Our target is a GAF domain-containing protein.

Here is its sequence: MGIYLVRGNDLVLEAYAGDEETEHVRIPIGLGICGSAAKEGATIVVPDVSKDPRYLTCFASTRSEIVVPIKGMKRVLGEIDIDSSRLSAFKQKDRDMLEGAASLLARHLDDQRFVAQEPSTL

And here is the minibinder we start from: QYYEEIESKLDDRKGDTVIILAREYVEDGKKIVEILIIFYEEEDDDEEYTFLVLLVREDTGKLIFKSGTADSPEEVYEKYEKLRKELLKALQ

Backbone model:
């Protein structure tokens, strides 16, 4: 699972958990499932990634995915991305909980601007 | 108290699922937003938990994180508390 934050026209991987490494540390907005969720500003639930033409293969074991945008008041700030080795792993309750977490993050990130764009020394 | 909430939500698990716990508190005069995301997956009759601990310091917007894996709800809580303490020190 991972949290991407918007930097310019890209999603940048800021937090990561899992056993496999991903080569998609930076994803253009509009590209892949993650990039599409950010562009649309809407949660995307993918029951089977092999049937979704947007899927960029991050992990060989991935079968399903959920991507939940972190929506600020005026723009998408980032997203929460979770993948599973099982088909149709994510239910409505999972979506609801992830959307709640994304809303909490949005409140705090929208007000503060991402200092991770450049180190703040003061 | 908080670990009891984690254990209760994990005890109600079946199949692949996501558990999210979020809270706000004050540490050393600084307001902290904490998010714990737990992903449970059963593989080959073994339970596997993957989790992410995220802290945001409200006054700066600084975000830091740690992640881990565990084989039981008890191990999730033990590792989470260790990582949370490490993260709080790093935010000072």
């Amino acid at each position: 699972m991972g949290i991407y934050l918007v930097r310019g026209n890209d999603l940048v991987l800021e937090a990561y958990a899992g056993d496999e490494e991903t080569e998609h540390v930076r994803i253009p907005i509009g590209l892949g499932i993650c990039g599409s969720a950010a562009k649309e500003g809407a949660t995307i639930v993918v029951p089977d990634v092999s049937k979704d033409p947007r899927y960029l293969t991050c992990f060989a074991s991935t079968r399903s995915e959920i991507v939940v945008p972190i929506k600020g008041m005026k723009r998408v700030l980032g997203e929460i991305d979770i993948d599973s080795s099982r088909l149709s792993a994510f239910k409505q309750k999972d979506r609801d909980m992830l959307e709640g977490a994304a809303s909490l993050l949005a409140r705090h990130l929208d007000d503060q601007r991402f200092v991770a764009q450049e180190p703040s020394t003061l | 108290q908080y670990y009891e909430e984690i254990e209760s939500k994990l005890d109600d698990r079946k199949g692949d699922t996501v558990i999210i716990l979020a809270r706000e508190y004050v540490e050393d005069g600084k307001k902290i937003v904490e998010i714990l995301i737990i992903f449970y997956e059963e593989e080959d009759d073994d339970e596997e938990y993957t989790f992410l601990v995220l802290l945001v310091r409200e006054d700066t917007g600084k975000l830091i994180f740690k992640s881990g894996t565990a084989d039981s709800p008890e191990e999730v809580y033990e590792k989470y508390e260790k990582l949370r303490k490490e993260l709080l020190k790093a935010l000072q």

All the structures and binding outcomes that follow are computed estimates; none has been measured.

## Round 1: E42Y, F51V, V56W, F65Y

We begin with four edits. The binder's E42 makes a backbone hydrogen bond to target R86, and F65 rests against target E14 and A15. Binder F51 only grazes target M1 and A17, as V56 does target L105.

The direction of predicted binding is downward, so the start remains our reference, the design to beat. Y42 keeps the hydrogen bond and Y65 adds target Y16, but V51 has no lasting contact and W56 merely brushes target Q112 and F114. Packing also shifts elsewhere, and we cannot blame any one edit.

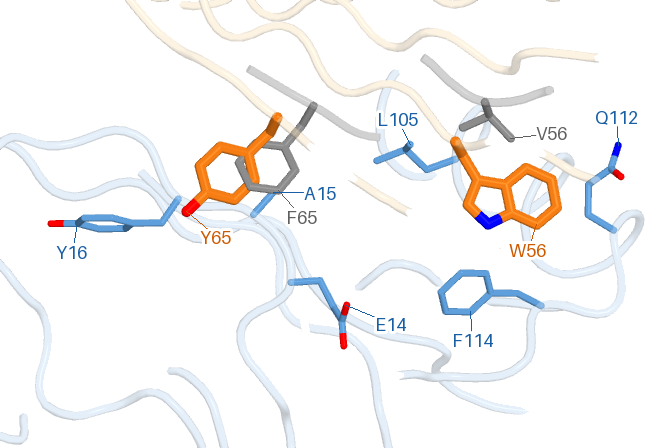
Binder edits F65Y and V56W, with old side chains gray, new ones orange, and target E14, A15, Y16, L105, Q112 and F114 blue. The close-ups each come from a single predicted structure, whose polar contacts are dashed; the description keeps to bonds found in a majority of the models.

## Round 2: V18L, I20V

Now look at the binder's first strand. V18 sits against target I82, F90, D94 and L98, while I20 meets M97, L98 and A101 on a target helix.

Owing to V18L and I20V, the modelled complex strengthens, and this becomes the reference. L18 retains target I82, D94 and L98, V20 retains M97 and L98, and binder A22 now reaches target A101. Enlarging one side chain while trimming its neighbour may seat the strand better.

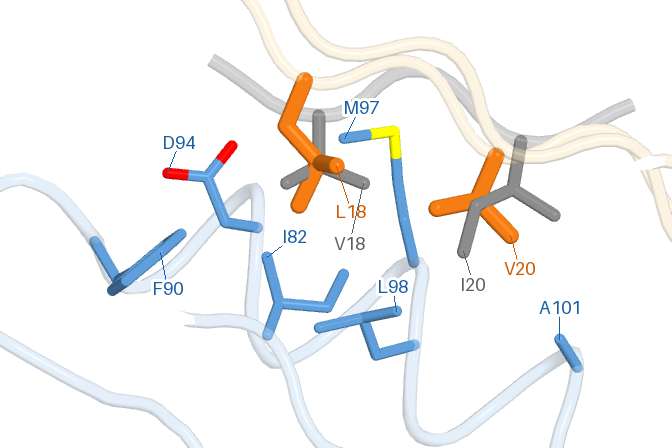
Binder edits V18L and I20V beside target I82, F90, D94, M97, L98 and A101.

## Round 3: A22M

Further along that strand, A22M replaces the small alanine touching target A101.

We can annotate this edit as affinity-enhancing in the prediction, and we carry it forward. M22 spans target G100, A101 and L104. Some other contacts come and go, but the likely benefit is a long, flexible, nonpolar side chain covering more of the helix.

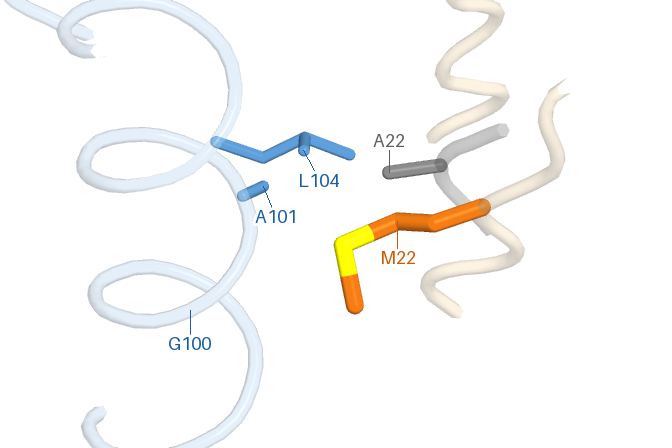
Binder edit A22M with target G100, A101 and L104.

## Round 4: L18N, I35M, I64Y, K66Y

Binder L18 lies against target I82, D94, M97 and L98, and I35, on strand two, against target A101, L104 and L105. On strand four, I64 and K66 have no regular partner.

This variant is one to drop: it is predicted to bind far worse. No reliable bound arrangement emerges, so we have no new contacts to read. A polar asparagine in a largely greasy site is a plausible cause, though it shares suspicion with the other edits.

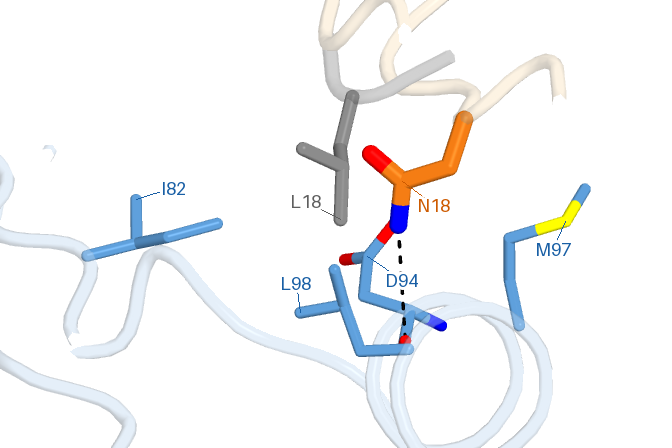
Binder edit L18N with target I82, D94, M97 and L98.

## Round 5: E48Y, L52F

On the binder's third strand, E48 sits near the similarly negative target D19, and L52 touches target I3.

The flag on predicted affinity points down, and the reference stays. Y48 removes the charge repulsion but finds no partner, while F52 contacts target M1, I3 and A15. Meanwhile binder T50 loses target A17, and binder F65 loses target L5. Perhaps the bulky ring gains its contacts at its neighbours' expense.

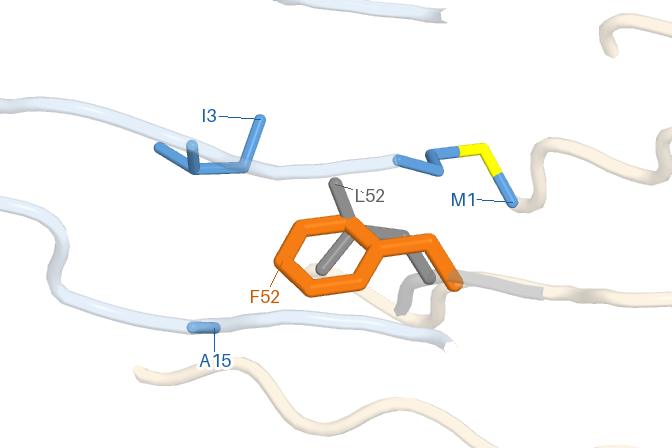
Binder edit L52F with target M1, I3 and A15.

## Round 6: L18N, E41L

L18N again replaces the leucine lying against target I82 and the helix. E41L, on strand two, removes a glutamate that hydrogen-bonds to target S84 and the backbone of S85.

Grafting these onto the reference greatly loosens its predicted grip, so we discard them. The binder cannot be placed with confidence. That adds to the case against asparagine at 18, but leucine's inability to make E41's side-chain hydrogen bonds could matter too.

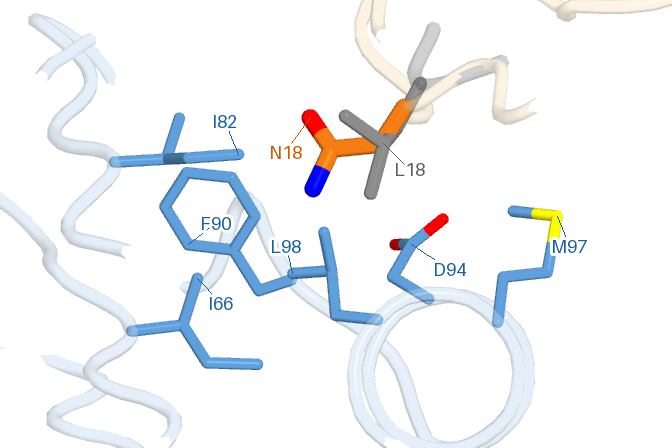
Binder edit L18N, overlaid on the reference pose, with target I66, I82, F90, D94, M97 and L98.

## Round 7: K62Y

Over on strand four, K62Y replaces a binder lysine with no consistent target contact.

Predicted binding moves in neither direction to speak of, and we keep the reference. Y62 does reach target V115, but that contact apparently adds little.

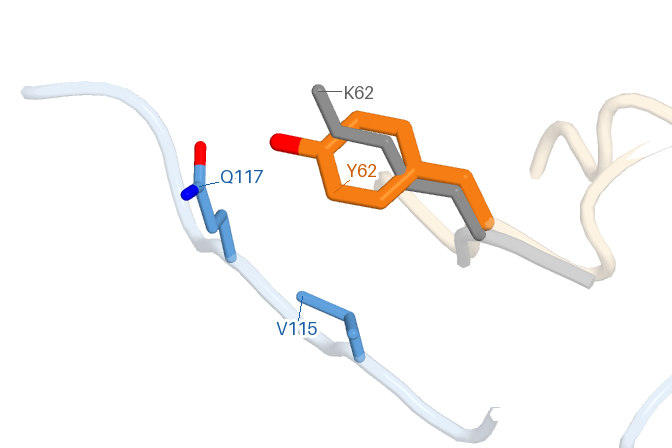
Binder edit K62Y with target V115 and Q117.

## Round 8: L18K, E58Y

Here lysine replaces the binder leucine that meets target I82, D94, M97 and L98. Tyrosine replaces E58, a binder loop residue leaning on target H108.

Owing to this pair, the computed complex weakens sharply, and neither edit is kept. There is no trustworthy placement to inspect. Burying a charge among nonpolar groups is costly, which points toward L18K without clearing E58Y.

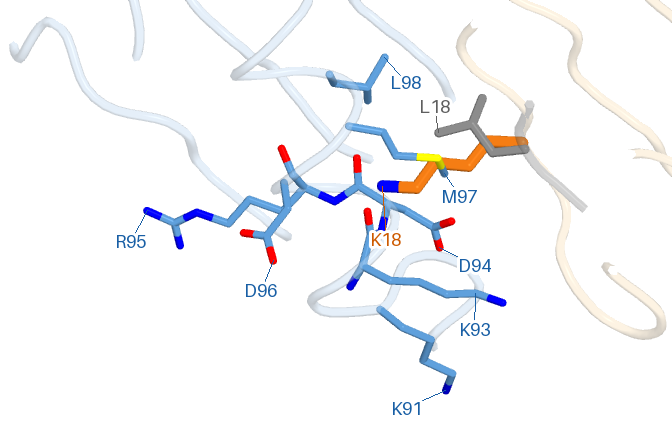
Binder edit L18K, overlaid on the reference pose, with target residues including K93, D94, M97 and L98.

## Round 9: I64M

I64M changes a residue on the binder's fourth strand that has no steady hold on the target.

The annotation is affinity-neutral, as predicted, and the reference stands. Methionine finds no steady partner either, which probably explains the indifference.

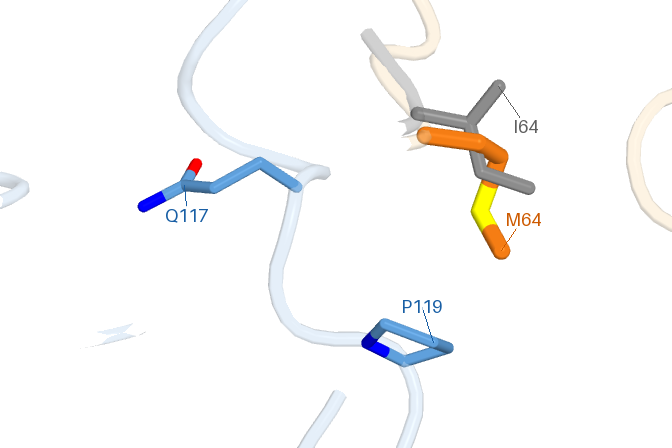
Binder edit I64M with target Q117 and P119.

## Round 10: F39Y, E48D

Binder F39, on strand two, nestles against target I82, S84 and F90. Binder E48, you will recall, is close to target D19.

This variant brings no real gain or loss in predicted binding, so we leave it behind. Y39 keeps target I82 and F90 and hydrogen-bonds to S84, while the shorter D48 no longer sits close to D19. Binder D16 loses its own bond to target S84, so the changes may cancel.

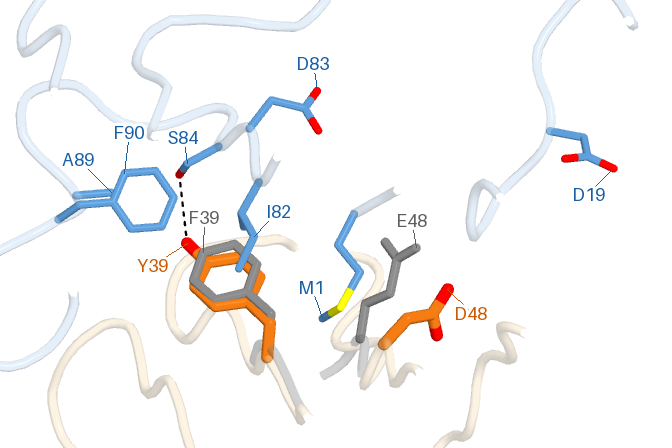
Binder edits F39Y and E48D with target residues including D19, I82, S84 and F90.

## Round 11: E42K, E58V

Two binder glutamates change here. E42 has a backbone hydrogen bond to target R86, and E58 rests on target H108.

The flag on predicted affinity points up, and both edits join the reference. V58 still touches target H108, whereas K42 has no lasting contact. The contacts do not explain the gain, though shedding negative charge might contribute.

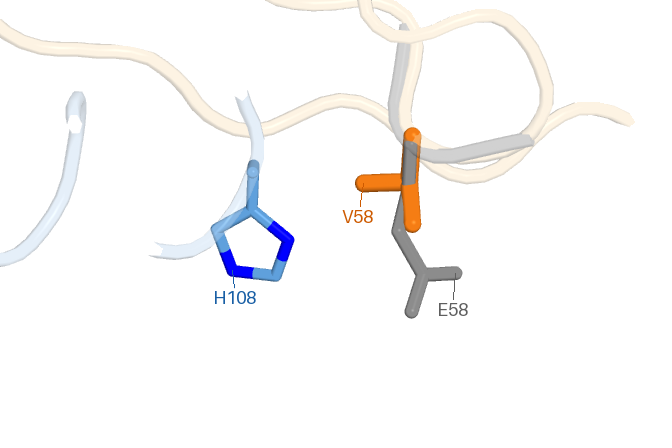
Binder edit E58V with target H108.

## Round 12: L18K, L52V, L63F, K66W

In the current reference, binder L18 meets target D94, M97 and L98, and L52 meets target M1 and I3. On strand four, L63 touches target L109 and F114, and K66 touches target L122.

Grafting on all four edits loosens the modelled grip severely, and we keep none. The binder shifts position. K18 forms a salt bridge with target D94 but leaves M97 and L98, and V52 loses target I3. F63 gains packing and backbone hydrogen bonds around target V115, while W66 stays on L122. Binder I35 and I37 also lose contacts, so the new bonds seem a poor trade for central nonpolar packing.

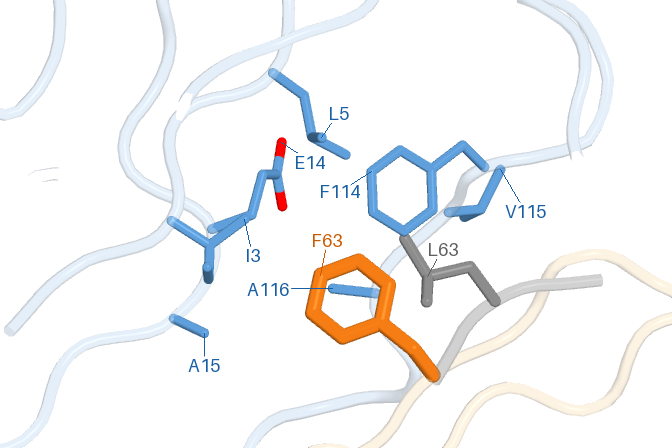
Binder edit L63F with target I3, L5, E14, A15, F114, V115 and A116.

## Round 13: L63I

L63I simply moves the branch point of the binder side chain touching target L109 and F114.

The direction for predicted binding is downward, so leucine stays. I63 keeps the same partners, but binder V56 loses target L109. Branching next to the backbone may disturb how these neighbours fit together.

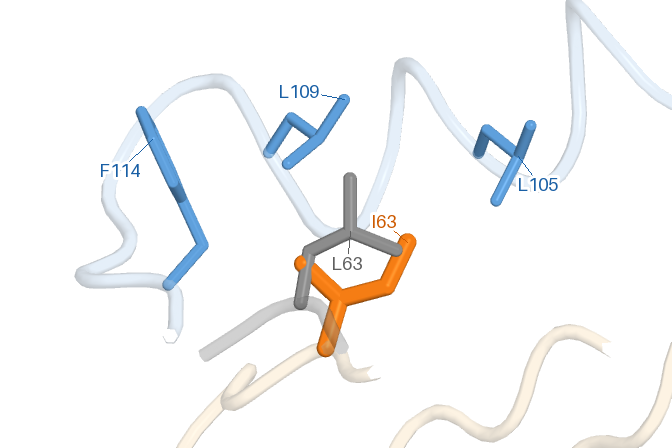
Binder edit L63I with target L105, L109 and F114.

## Round 14: I35V

Back on strand two, I35V trims the binder isoleucine facing target A101, L104 and L105.

With this edit, the computed complex holds about as before, and the reference is unchanged. V35 gives up target L104 and binder M22 gives up target G100, while binder E43 gains a hydrogen bond to target S85. The extra carbon appears dispensable.

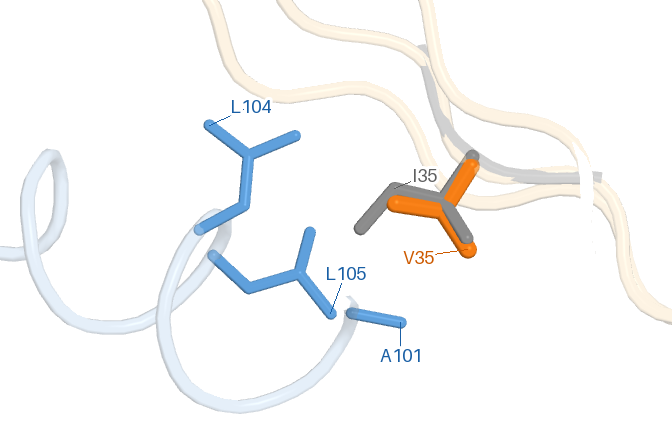
Binder edit I35V with target A101, L104 and L105.

## Round 15: G15D, D16G, I35V, S67A

I35V returns at the same helix site, now with company. Binder G15, in a loop, has no regular contact, and neighbouring D16 forms a salt bridge with target R86. On strand four, S67 hydrogen-bonds to the backbone of target Y16 and touches A17.

We annotate the set as affinity-enhancing by computation, and it becomes the reference. D15 takes over the salt bridge and also lies against target R86, while G16 just skims target A89. A67 settles against target Y16 and A17, and V35 again keeps A101 and L105. Since I35V alone is neutral, the relocated charge or the alanine probably helps, but we cannot separate the contributions.

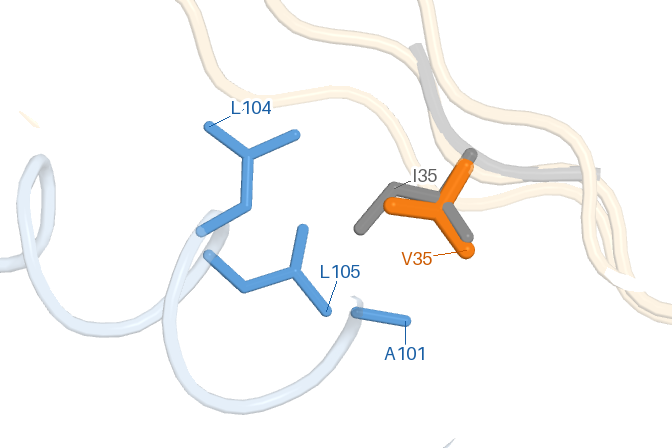
Binder edit I35V beside target A101, L104 and L105.

## Round 16: I64V

In this reference, binder I64 does touch target Q117, and I64V shortens it.

The variant shows no appreciable gain or loss in expected binding, and we do not adopt it. V64 still reaches target Q117, so the smaller side chain seems sufficient.

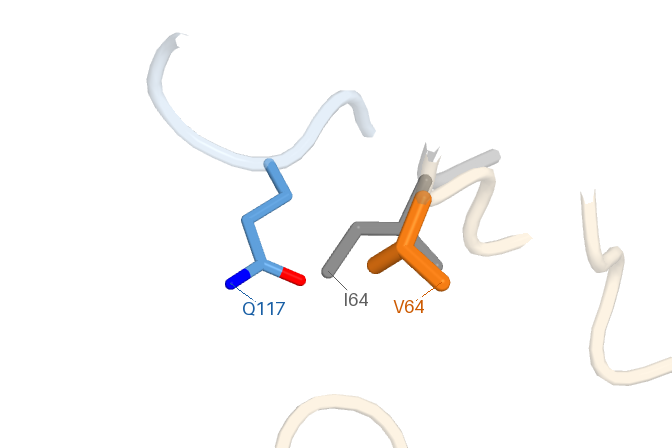
Binder edit I64V with target Q117.

## What the predictions favor

Our best design comes from round 15 and is predicted to bind far better than the start. It carries G15D, D16G, V18L, I20V, A22M, I35V, E42K, E58V and S67A.

Here is its sequence: QYYEEIESKLDDRKDGTLIVLMREYVEDGKKIVEVLIIFYEKEDDDEEYTFLVLLVRVDTGKLIFKAGTADSPEEVYEKYEKLRKELLKALQ

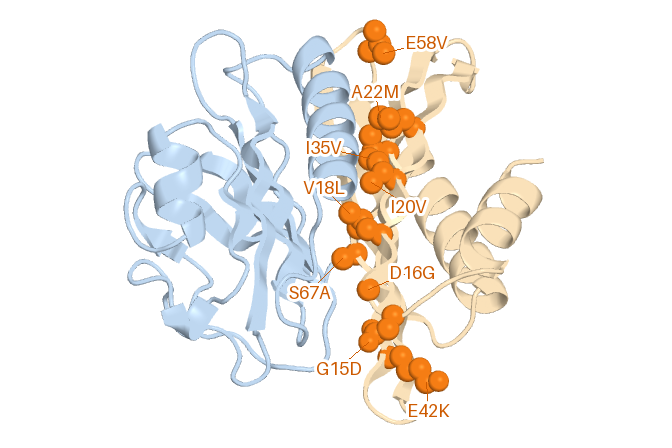
The whole final complex, with the target pale blue, the binder pale orange, and side chains that differ from the start as orange spheres.

So what does this target want? The predictions favor a sheet with a well-fitted nonpolar face. Binder L18, V20 and M22 follow the target helix from D94 to L104, and methionine at 22 is the one gain isolated to a single edit. Beside them, binder V33, isoleucine or valine at 35, I37 and an aromatic ring at 39 extend that face. Binder L52, L54 and F65 gather around target I3, and binder L63 meets target L109 and F114.

At the rim, the favored design pairs an aspartate at 15 with target R86 and keeps E41 hydrogen-bonded to target S84 and S85. It puts valine at 58 against target H108 and alanine at 67 against target Y16 and A17. Binder positions 62 and 64 are indifferent to the single edits tried.

Above all, the predictions argue against asparagine or lysine at binder position 18: every variant carrying either fares far worse, although always alongside other edits. They also disfavor isoleucine at 63, and suggest caution with added aromatic bulk, since new contacts alone do not ensure better predicted binding.